Nanobody variants against ComEC/Rec2

The target is the DNA internalization-related competence protein ComEC/Rec2 from Gammaproteobacteria.

Target sequence: MLSSAPLQLAAYNATQCYAGYSWEWDQVRFQFLSPPKPMFQNENNNSCVLRISTSESSILLTGDIERAAENYLVQNASENLLSDILIAPHHGSKTSSSMSFLAQVNPQLILIPADAPNRFGFPHAEVIDRYKVISAHYLITGETGAISIKLANTKIQLESYRN

Starting nanobody, numbered sequentially along the chain: QVQLVESGGGVVQPGRSLRLSCAASGFTGPIRYMGWYRQAPGKQRELVARIASIFGLTNYADSVKGRFTISRDNSKNTMYLQMNSLKPEDTAVYYCAAVISDGSFRASDHWGQGTQVTVSS

Modelled complex:
Amino acid sequence: MLSSAPLQLAAYNATQCYAGYSWEWDQVRFQFLSPPKPMFQNENNNSCVLRISTSESSILLTGDIERAAENYLVQNASENLLSDILIAPHHGSKTSSSMSFLAQVNPQLILIPADAPNRFGFPHAEVIDRYKVISAHYLITGETGAISIKLANTKIQLESYRN
Amino acid sequence: QVQLVESGGGVVQPGRSLRLSCAASGFTGPIRYMGWYRQAPGKQRELVARIASIFGLTNYADSVKGRFTISRDNSKNTMYLQMNSLKPEDTAVYYCAAVISDGSFRASDHWGQGTQVTVSS
């Protein structure tokens, strides 16, 4: 599952998920890109932002970040944001997924972790419109079921657990 | 040095087909996208079709959906555009484009020289 993975990794390693911490395991590179020190005042913006990459593929995990963390990433990590798969920040809320952030990540596929149904109406239609502007494909996990991602073969494989 | 070489352009009558090819060479990182853009006289360059490295995801301009098919042969690093049911409004210079990773966190855009497609009776 895609929830809390960066925090679980940090707790396992007894380290917090601050920008700049990185490691490799089995030819997979892990890099925390946010939050900075000092952290943001808003709790959502302090979500762990983790880039996971192999020689051929990359994924960006964003948690519930909003515009402030996105602006920080664009200004301070822009050369490190390019990723093939983006996990939609804040479940596709309109408070996130700014055009400048989406352009810097430039994803081929966006996975939107939103339940079906959900009381917040996620993903918001204006966020979907932004995905179309950058010509990104997207999948909503509440419609496809749980998605697991495999990186063991230098490629990204998606598996759906609907039914 | 990245090179993109287009072929397959020409002059055809409406309703006929052409197949464009684009061979890529000289790159050191993975190709993230390959695609076809076109530019008619007096108009801005527009996306026709592109294909992503992951899962072969494709995008098409609305004007070509159902008529054009993009494909890629990764073993030859060659992209194809099958253009069926050609119309006079498809007349343009067609450019091969690729977005190529530099082996780090950056990617760069690369363009071919273009190939003319003319559809006229």

All structures and binding outcomes here come from computed predictions, and none is measured.

1. The binder mutation Leu57Gln is predicted to hurt binding. In CDR2, Leu57 rests against target Leu109 and His137, whereas the mutant cannot be placed on the target with confidence. A polar amide may suit this partly hydrophobic patch poorly. The starting design remains the baseline.

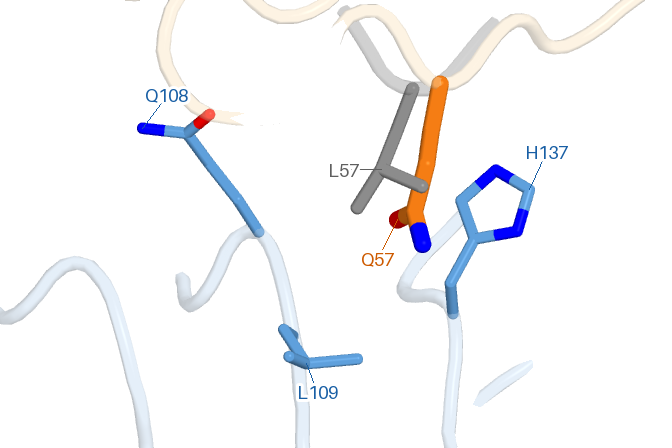
Leu57Gln is shown with the old side chain in gray, the new one in orange, and target Gln108, Leu109 and His137 in blue. The close-ups each come from a single predicted structure, whose polar contacts are dashed; the text goes by what most predictions agree on, which may be fewer bonds.

2. Ala52Gln with Arg106His is a predicted setback. In the baseline, Ala52 of CDR2 lies against target Gln108, and Arg106 of CDR3 forms a salt bridge with target Glu79. The mutant yields no reliable model of the complex. Crowding at position 52 and loss of the charge pair are both plausible causes, but cannot be separated. Neither mutation is kept.

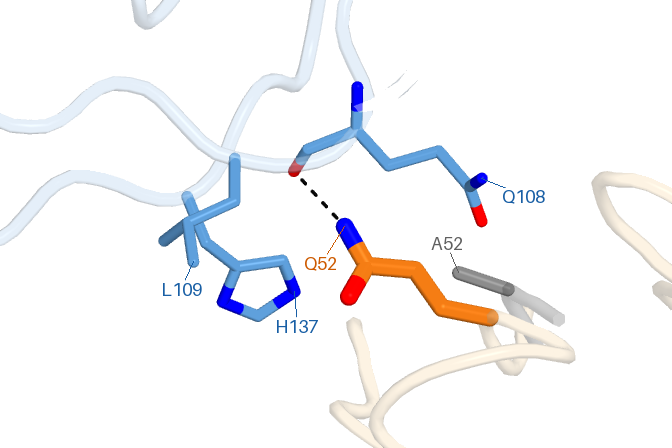
Ala52Gln is shown with target Gln108, Leu109 and His137.

3. For Ser101Val, the predicted outcome is a gain of affinity. Ser101 in CDR3 has no consistent contact with the target, while valine reaches target Leu82. The benefit probably comes from pairing two hydrophobic side chains and shielding them from water. This mutant becomes the baseline.

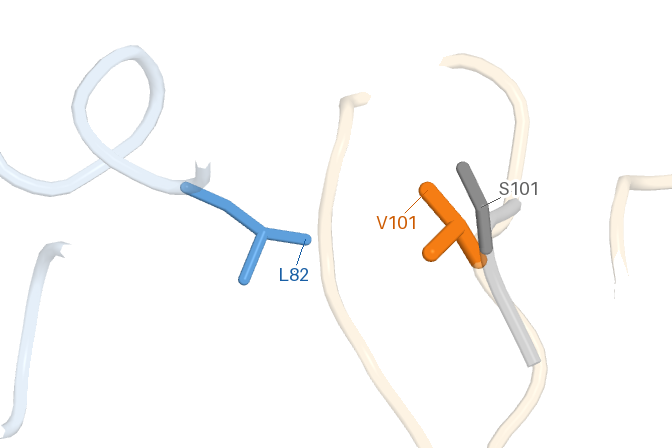
Ser101Val is shown with target Leu82.

4. If Asn59Lys is introduced, the nanobody is expected to be a looser partner. Asn59 in CDR2 only grazes target Ser135 and His137 in the baseline, and the mutant's position on the target is uncertain. Such light contacts do not explain the loss. Asn59 stays.

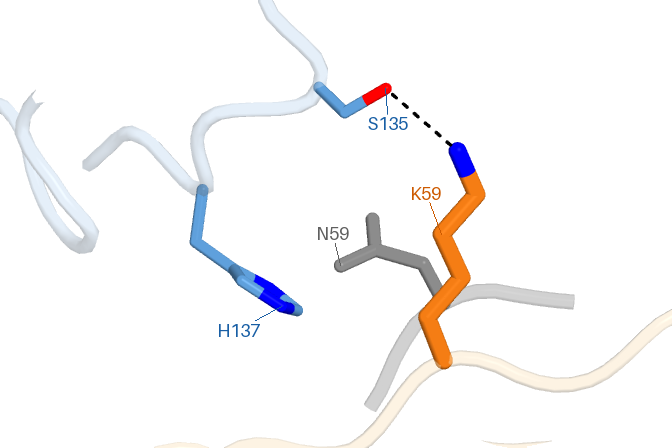
Asn59Lys is shown with target Ser135 and His137.

5. Phe105Asn appears to help modelled binding greatly. The CDR3 phenylalanine leans on target Arg51. Asparagine instead hydrogen-bonds to Arg51 and to the target backbone at Glu79 and Leu82, and also packs against Leu82. Its small amide can both donate and accept hydrogen bonds, which likely suits these polar groups better than a ring does. Although binder Arg32 loses its hydrogen bond to the backbone of target Ser83, the mutant is the new baseline.

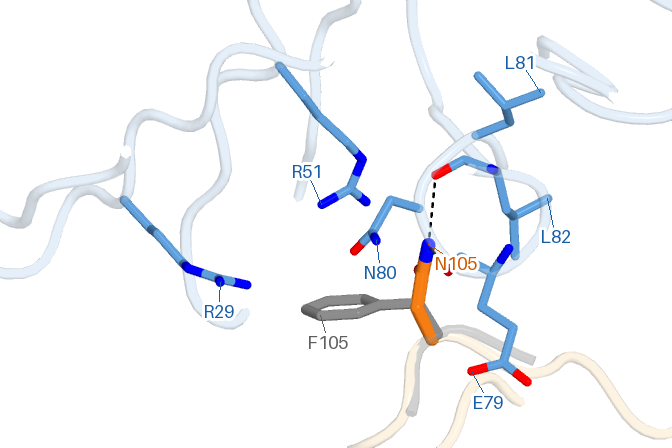
Phe105Asn is shown with target Arg29, Arg51, Glu79, Asn80, Leu81 and Leu82.

6. Asn105Tyr amounts to a large predicted setback. Tyrosine hydrogen-bonds to target Gln31 and lies against Arg51, Glu79 and Asn80, and binder Arg32 regains its bond to target Ser83. However, the hydrogen bonds made by asparagine disappear. With both aromatic residues faring much worse, this site seems to favor a compact polar group that can reach the target backbone. Asn105 is retained.

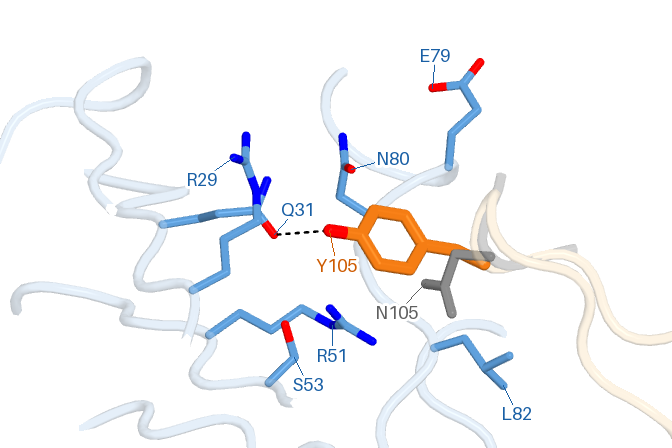
Asn105Tyr is shown with target residues including Gln31, Arg51, Glu79, Asn80 and Leu82.

7. For Ile54Tyr, the computed outcome is a large loss of affinity. Ile54 in CDR2 sits against target Asp84, Ile85 and Gln108, and its backbone hydrogen-bonds to Gln108. Tyrosine loses that bond and merely brushes target Ser57, Asp84 and Gln108, suggesting that the ring cannot settle into the same space. Binder Arg32 and Asn59 gain hydrogen bonds to the target backbone at Ser83 and Ser135, respectively, but these do not compensate. The baseline is unchanged.

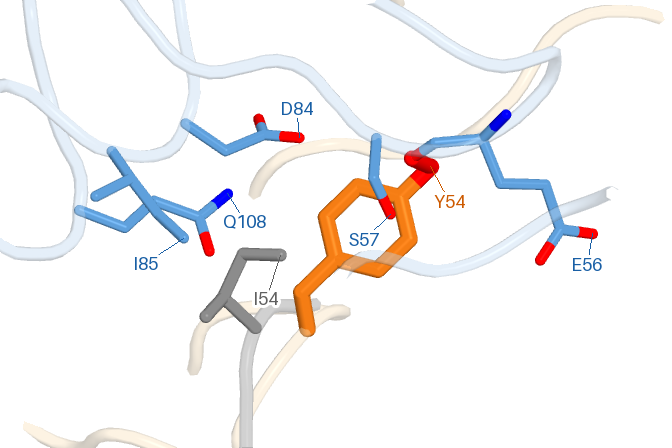
Ile54Tyr is shown with target Glu56, Ser57, Asp84, Ile85 and Gln108.

8. With Arg50Met, the target is expected to find the nanobody a much looser partner. Arg50 in CDR2 donates a hydrogen bond to the backbone of target Ser135. Methionine has no side-chain donor and makes no lasting contact with the target, so this polar link is probably an important anchor. Arg50 is kept.

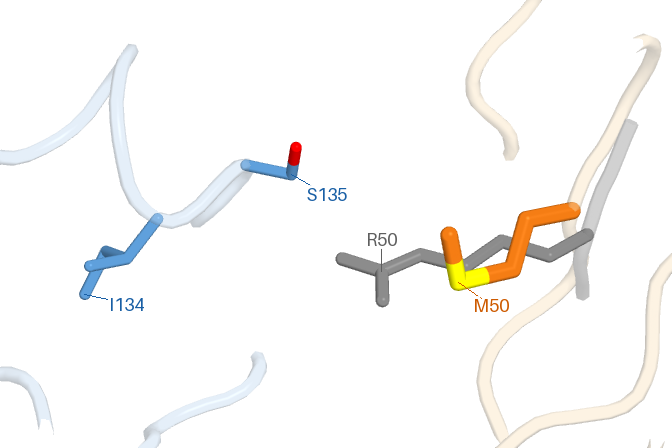
Arg50Met is shown with target Ile134 and Ser135.

9. Pro30Arg together with Ile54Leu is predicted to help binding. In CDR1, Pro30 only skims target Ser55, whereas arginine lies along target Glu56 and forms a salt bridge with Asp84. Leu54 preserves the contacts of isoleucine and adds target Leu109, and binder Arg32 recovers its bond to the backbone of target Ser83. Better charge pairing, fuller hydrophobic packing or both could account for the gain. Both mutations enter the baseline.

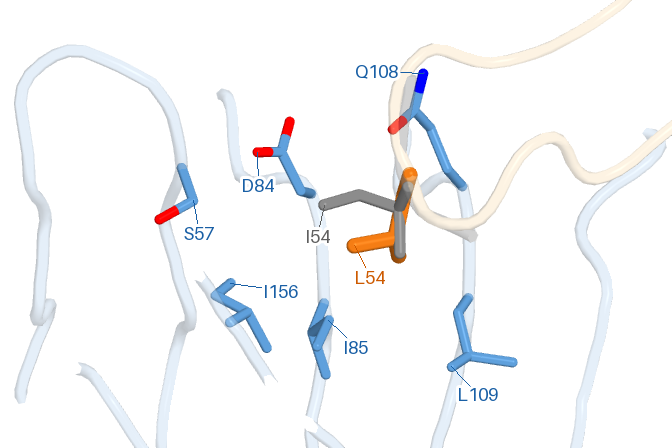
Ile54Leu is shown with target Ser57, Asp84, Ile85, Gln108, Leu109 and Ile156.

10. Leu54Phe is a major setback in the predictions. Phenylalanine touches the same target residues as leucine and keeps the backbone hydrogen bond, but its neighbors suffer. Binder Ser53 loses its hydrogen bond to target Gln108, and binder Phe55 parts from target Leu109 and Ile156. The larger ring seems to fit only by displacing the adjacent part of CDR2. Leu54 stays.

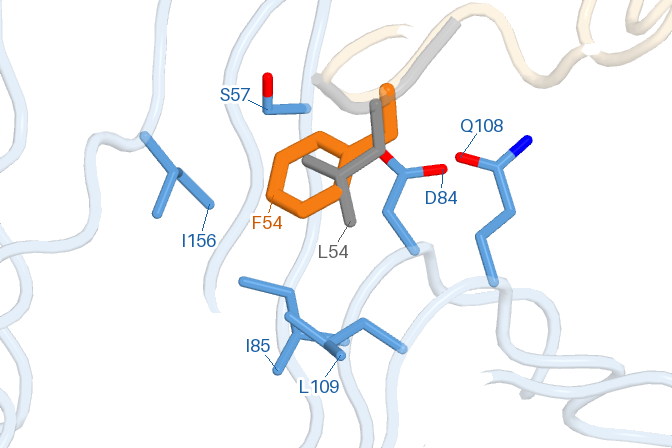
Leu54Phe is shown with target Ser57, Asp84, Ile85, Gln108, Leu109 and Ile156.

11. For Arg30Tyr with Arg32Tyr, predicted affinity is about the same. The CDR1 salt bridges to target Asp84 are lost, yet Tyr30 still contacts target Glu56. Tyr32 retains the packing against target Leu82 and Gln108 and the hydrogen bonds to Ser83, Asn106 and Gln108, and it also rests on Asp84. Positive charge thus appears dispensable here when packing and hydrogen bonding are preserved. With no clear gain, the baseline keeps both arginines.

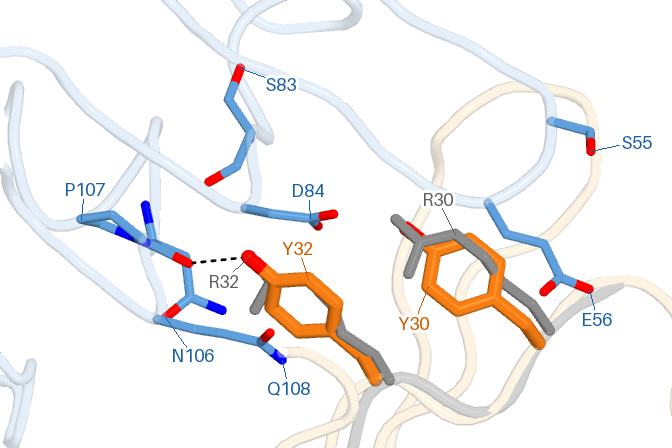
Arg30Tyr and Arg32Tyr are shown with target residues including Glu56, Ser83, Asp84, Asn106 and Gln108.

12. If Ala52Asp and Leu54Trp are introduced together, a much looser complex is predicted. Asp52 still touches target Gln108. Trp54 keeps target Asp84 and Ile85 but trades Gln108 and Leu109 for Ser57 and Ile156, giving up its backbone hydrogen bond. Binder Ser53 loses its bond to target Gln108, and binder Phe55 shifts from target Ile156 to Ile85. The disturbance resembles that of Leu54Phe, although the new charge at position 52 may also contribute. Neither mutation is carried forward.

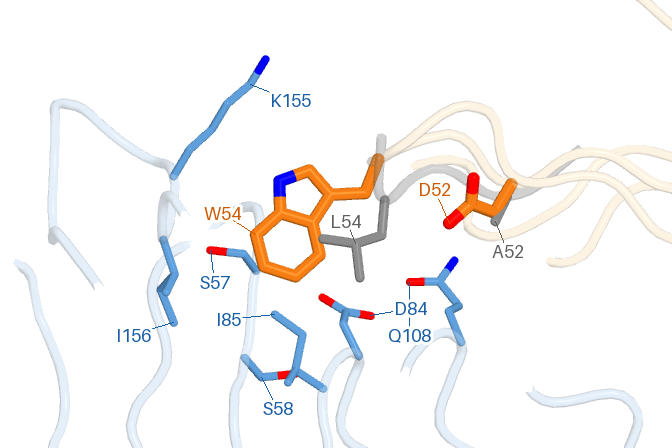
Ala52Asp and Leu54Trp are shown with target residues including Ser57, Asp84, Ile85, Gln108 and Ile156.

13. Arg32Asn with Leu54Val appears to hurt modelled binding. Asn32 makes only a hydrogen bond to target Asp84, giving up arginine's salt bridge and its contacts with target Leu82, Ser83, Asn106 and Gln108. Val54 retains the contacts of leucine, and the backbone of binder Ser53 gains a hydrogen bond to target Gln108. The shorter side chain at position 32 is therefore the likelier cause, though it is not tested alone. The baseline stands.

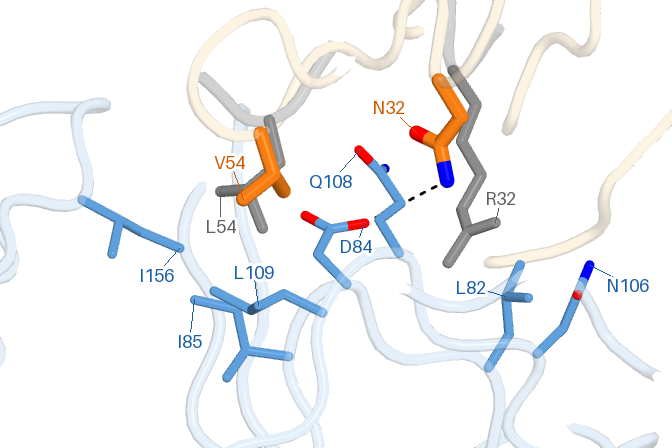
Arg32Asn and Leu54Val are shown with target residues including Leu82, Asp84, Ile85, Asn106, Gln108 and Leu109.

14. Phe55Tyr with Leu57Thr is a large computed setback. Phe55 in CDR2 spans target Leu109, Ile156 and Leu158, while tyrosine keeps only Leu109, perhaps because its hydroxyl is costly to bury among hydrophobic side chains. Thr57 still touches target His137, as leucine does, but is smaller and more polar and may share the blame. Both mutations are dropped.

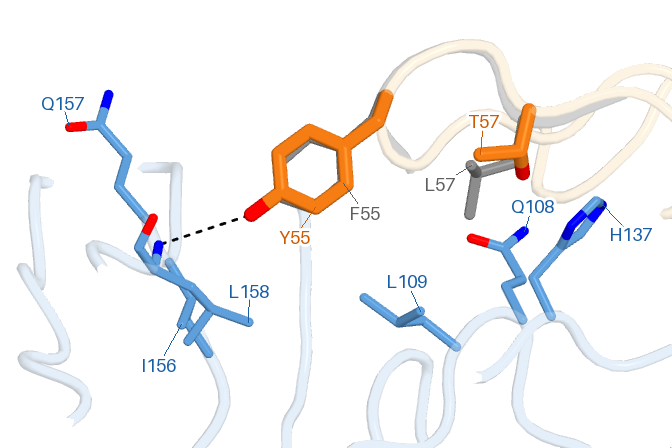
Phe55Tyr and Leu57Thr are shown with target residues including Leu109, His137, Ile156 and Leu158.

15. For Leu57His, the predicted outcome is a large loss of affinity. Histidine maintains contact with target His137, but the backbone of binder Thr58 loses its hydrogen bond to that residue, and binder Phe55 loses target Ile156. Every more polar replacement tried at position 57 occurs in a poorer mutant, suggesting that leucine helps seat this stretch of CDR2. Leu57 is retained.

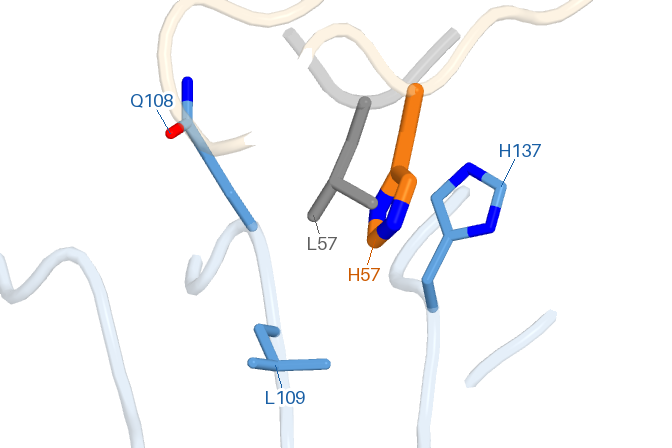
Leu57His is shown with target Gln108, Leu109 and His137.

The best design is mutant 9, which carries Pro30Arg, Ile54Leu, Ser101Val and Phe105Asn. It is predicted to bind far better than the starting nanobody, and its interface is modelled with confidence.

Final sequence: QVQLVESGGGVVQPGRSLRLSCAASGFTGRIRYMGWYRQAPGKQRELVARIASLFGLTNYADSVKGRFTISRDNSKNTMYLQMNSLKPEDTAVYYCAAVIVDGSNRASDHWGQGTQVTVSS

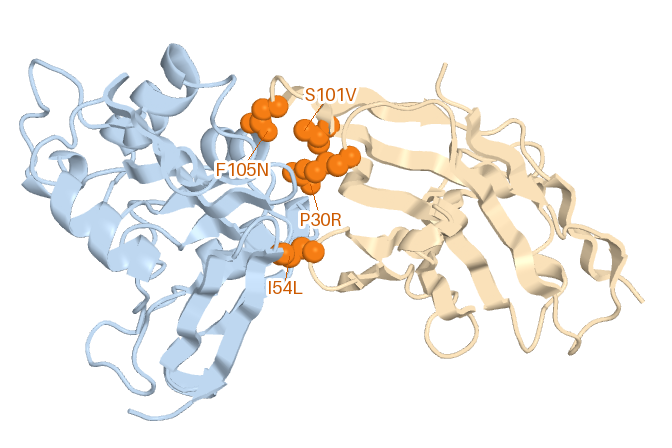
The final complex is shown with the target in pale blue, the binder in pale orange, and side chains that differ from the start as orange spheres.

Against this target, the predictions favor a closely fitted hydrophobic CDR2. That means an aliphatic residue such as leucine at position 54 against target Ile85, Gln108 and Leu109, phenylalanine at 55 across target Leu109, Ile156 and Leu158, and leucine at 57 beside target His137. In CDR3, a small hydrophobic residue at 101 adds packing against target Leu82.

Around these contacts, the predictions favor side chains that hydrogen-bond to the target backbone: arginine at 50, asparagine at 105, and a far-reaching residue such as arginine or tyrosine at 32. Arginine or tyrosine also appears acceptable at 30. The changes to avoid are aromatic rings at 54 or 105, polar replacements at 57, loss of the donor at 50 and lysine at 59. Larger residues at 52, tyrosine at 55, a short side chain at 32 and histidine at 106 also look unfavorable, though that evidence comes only from double mutants.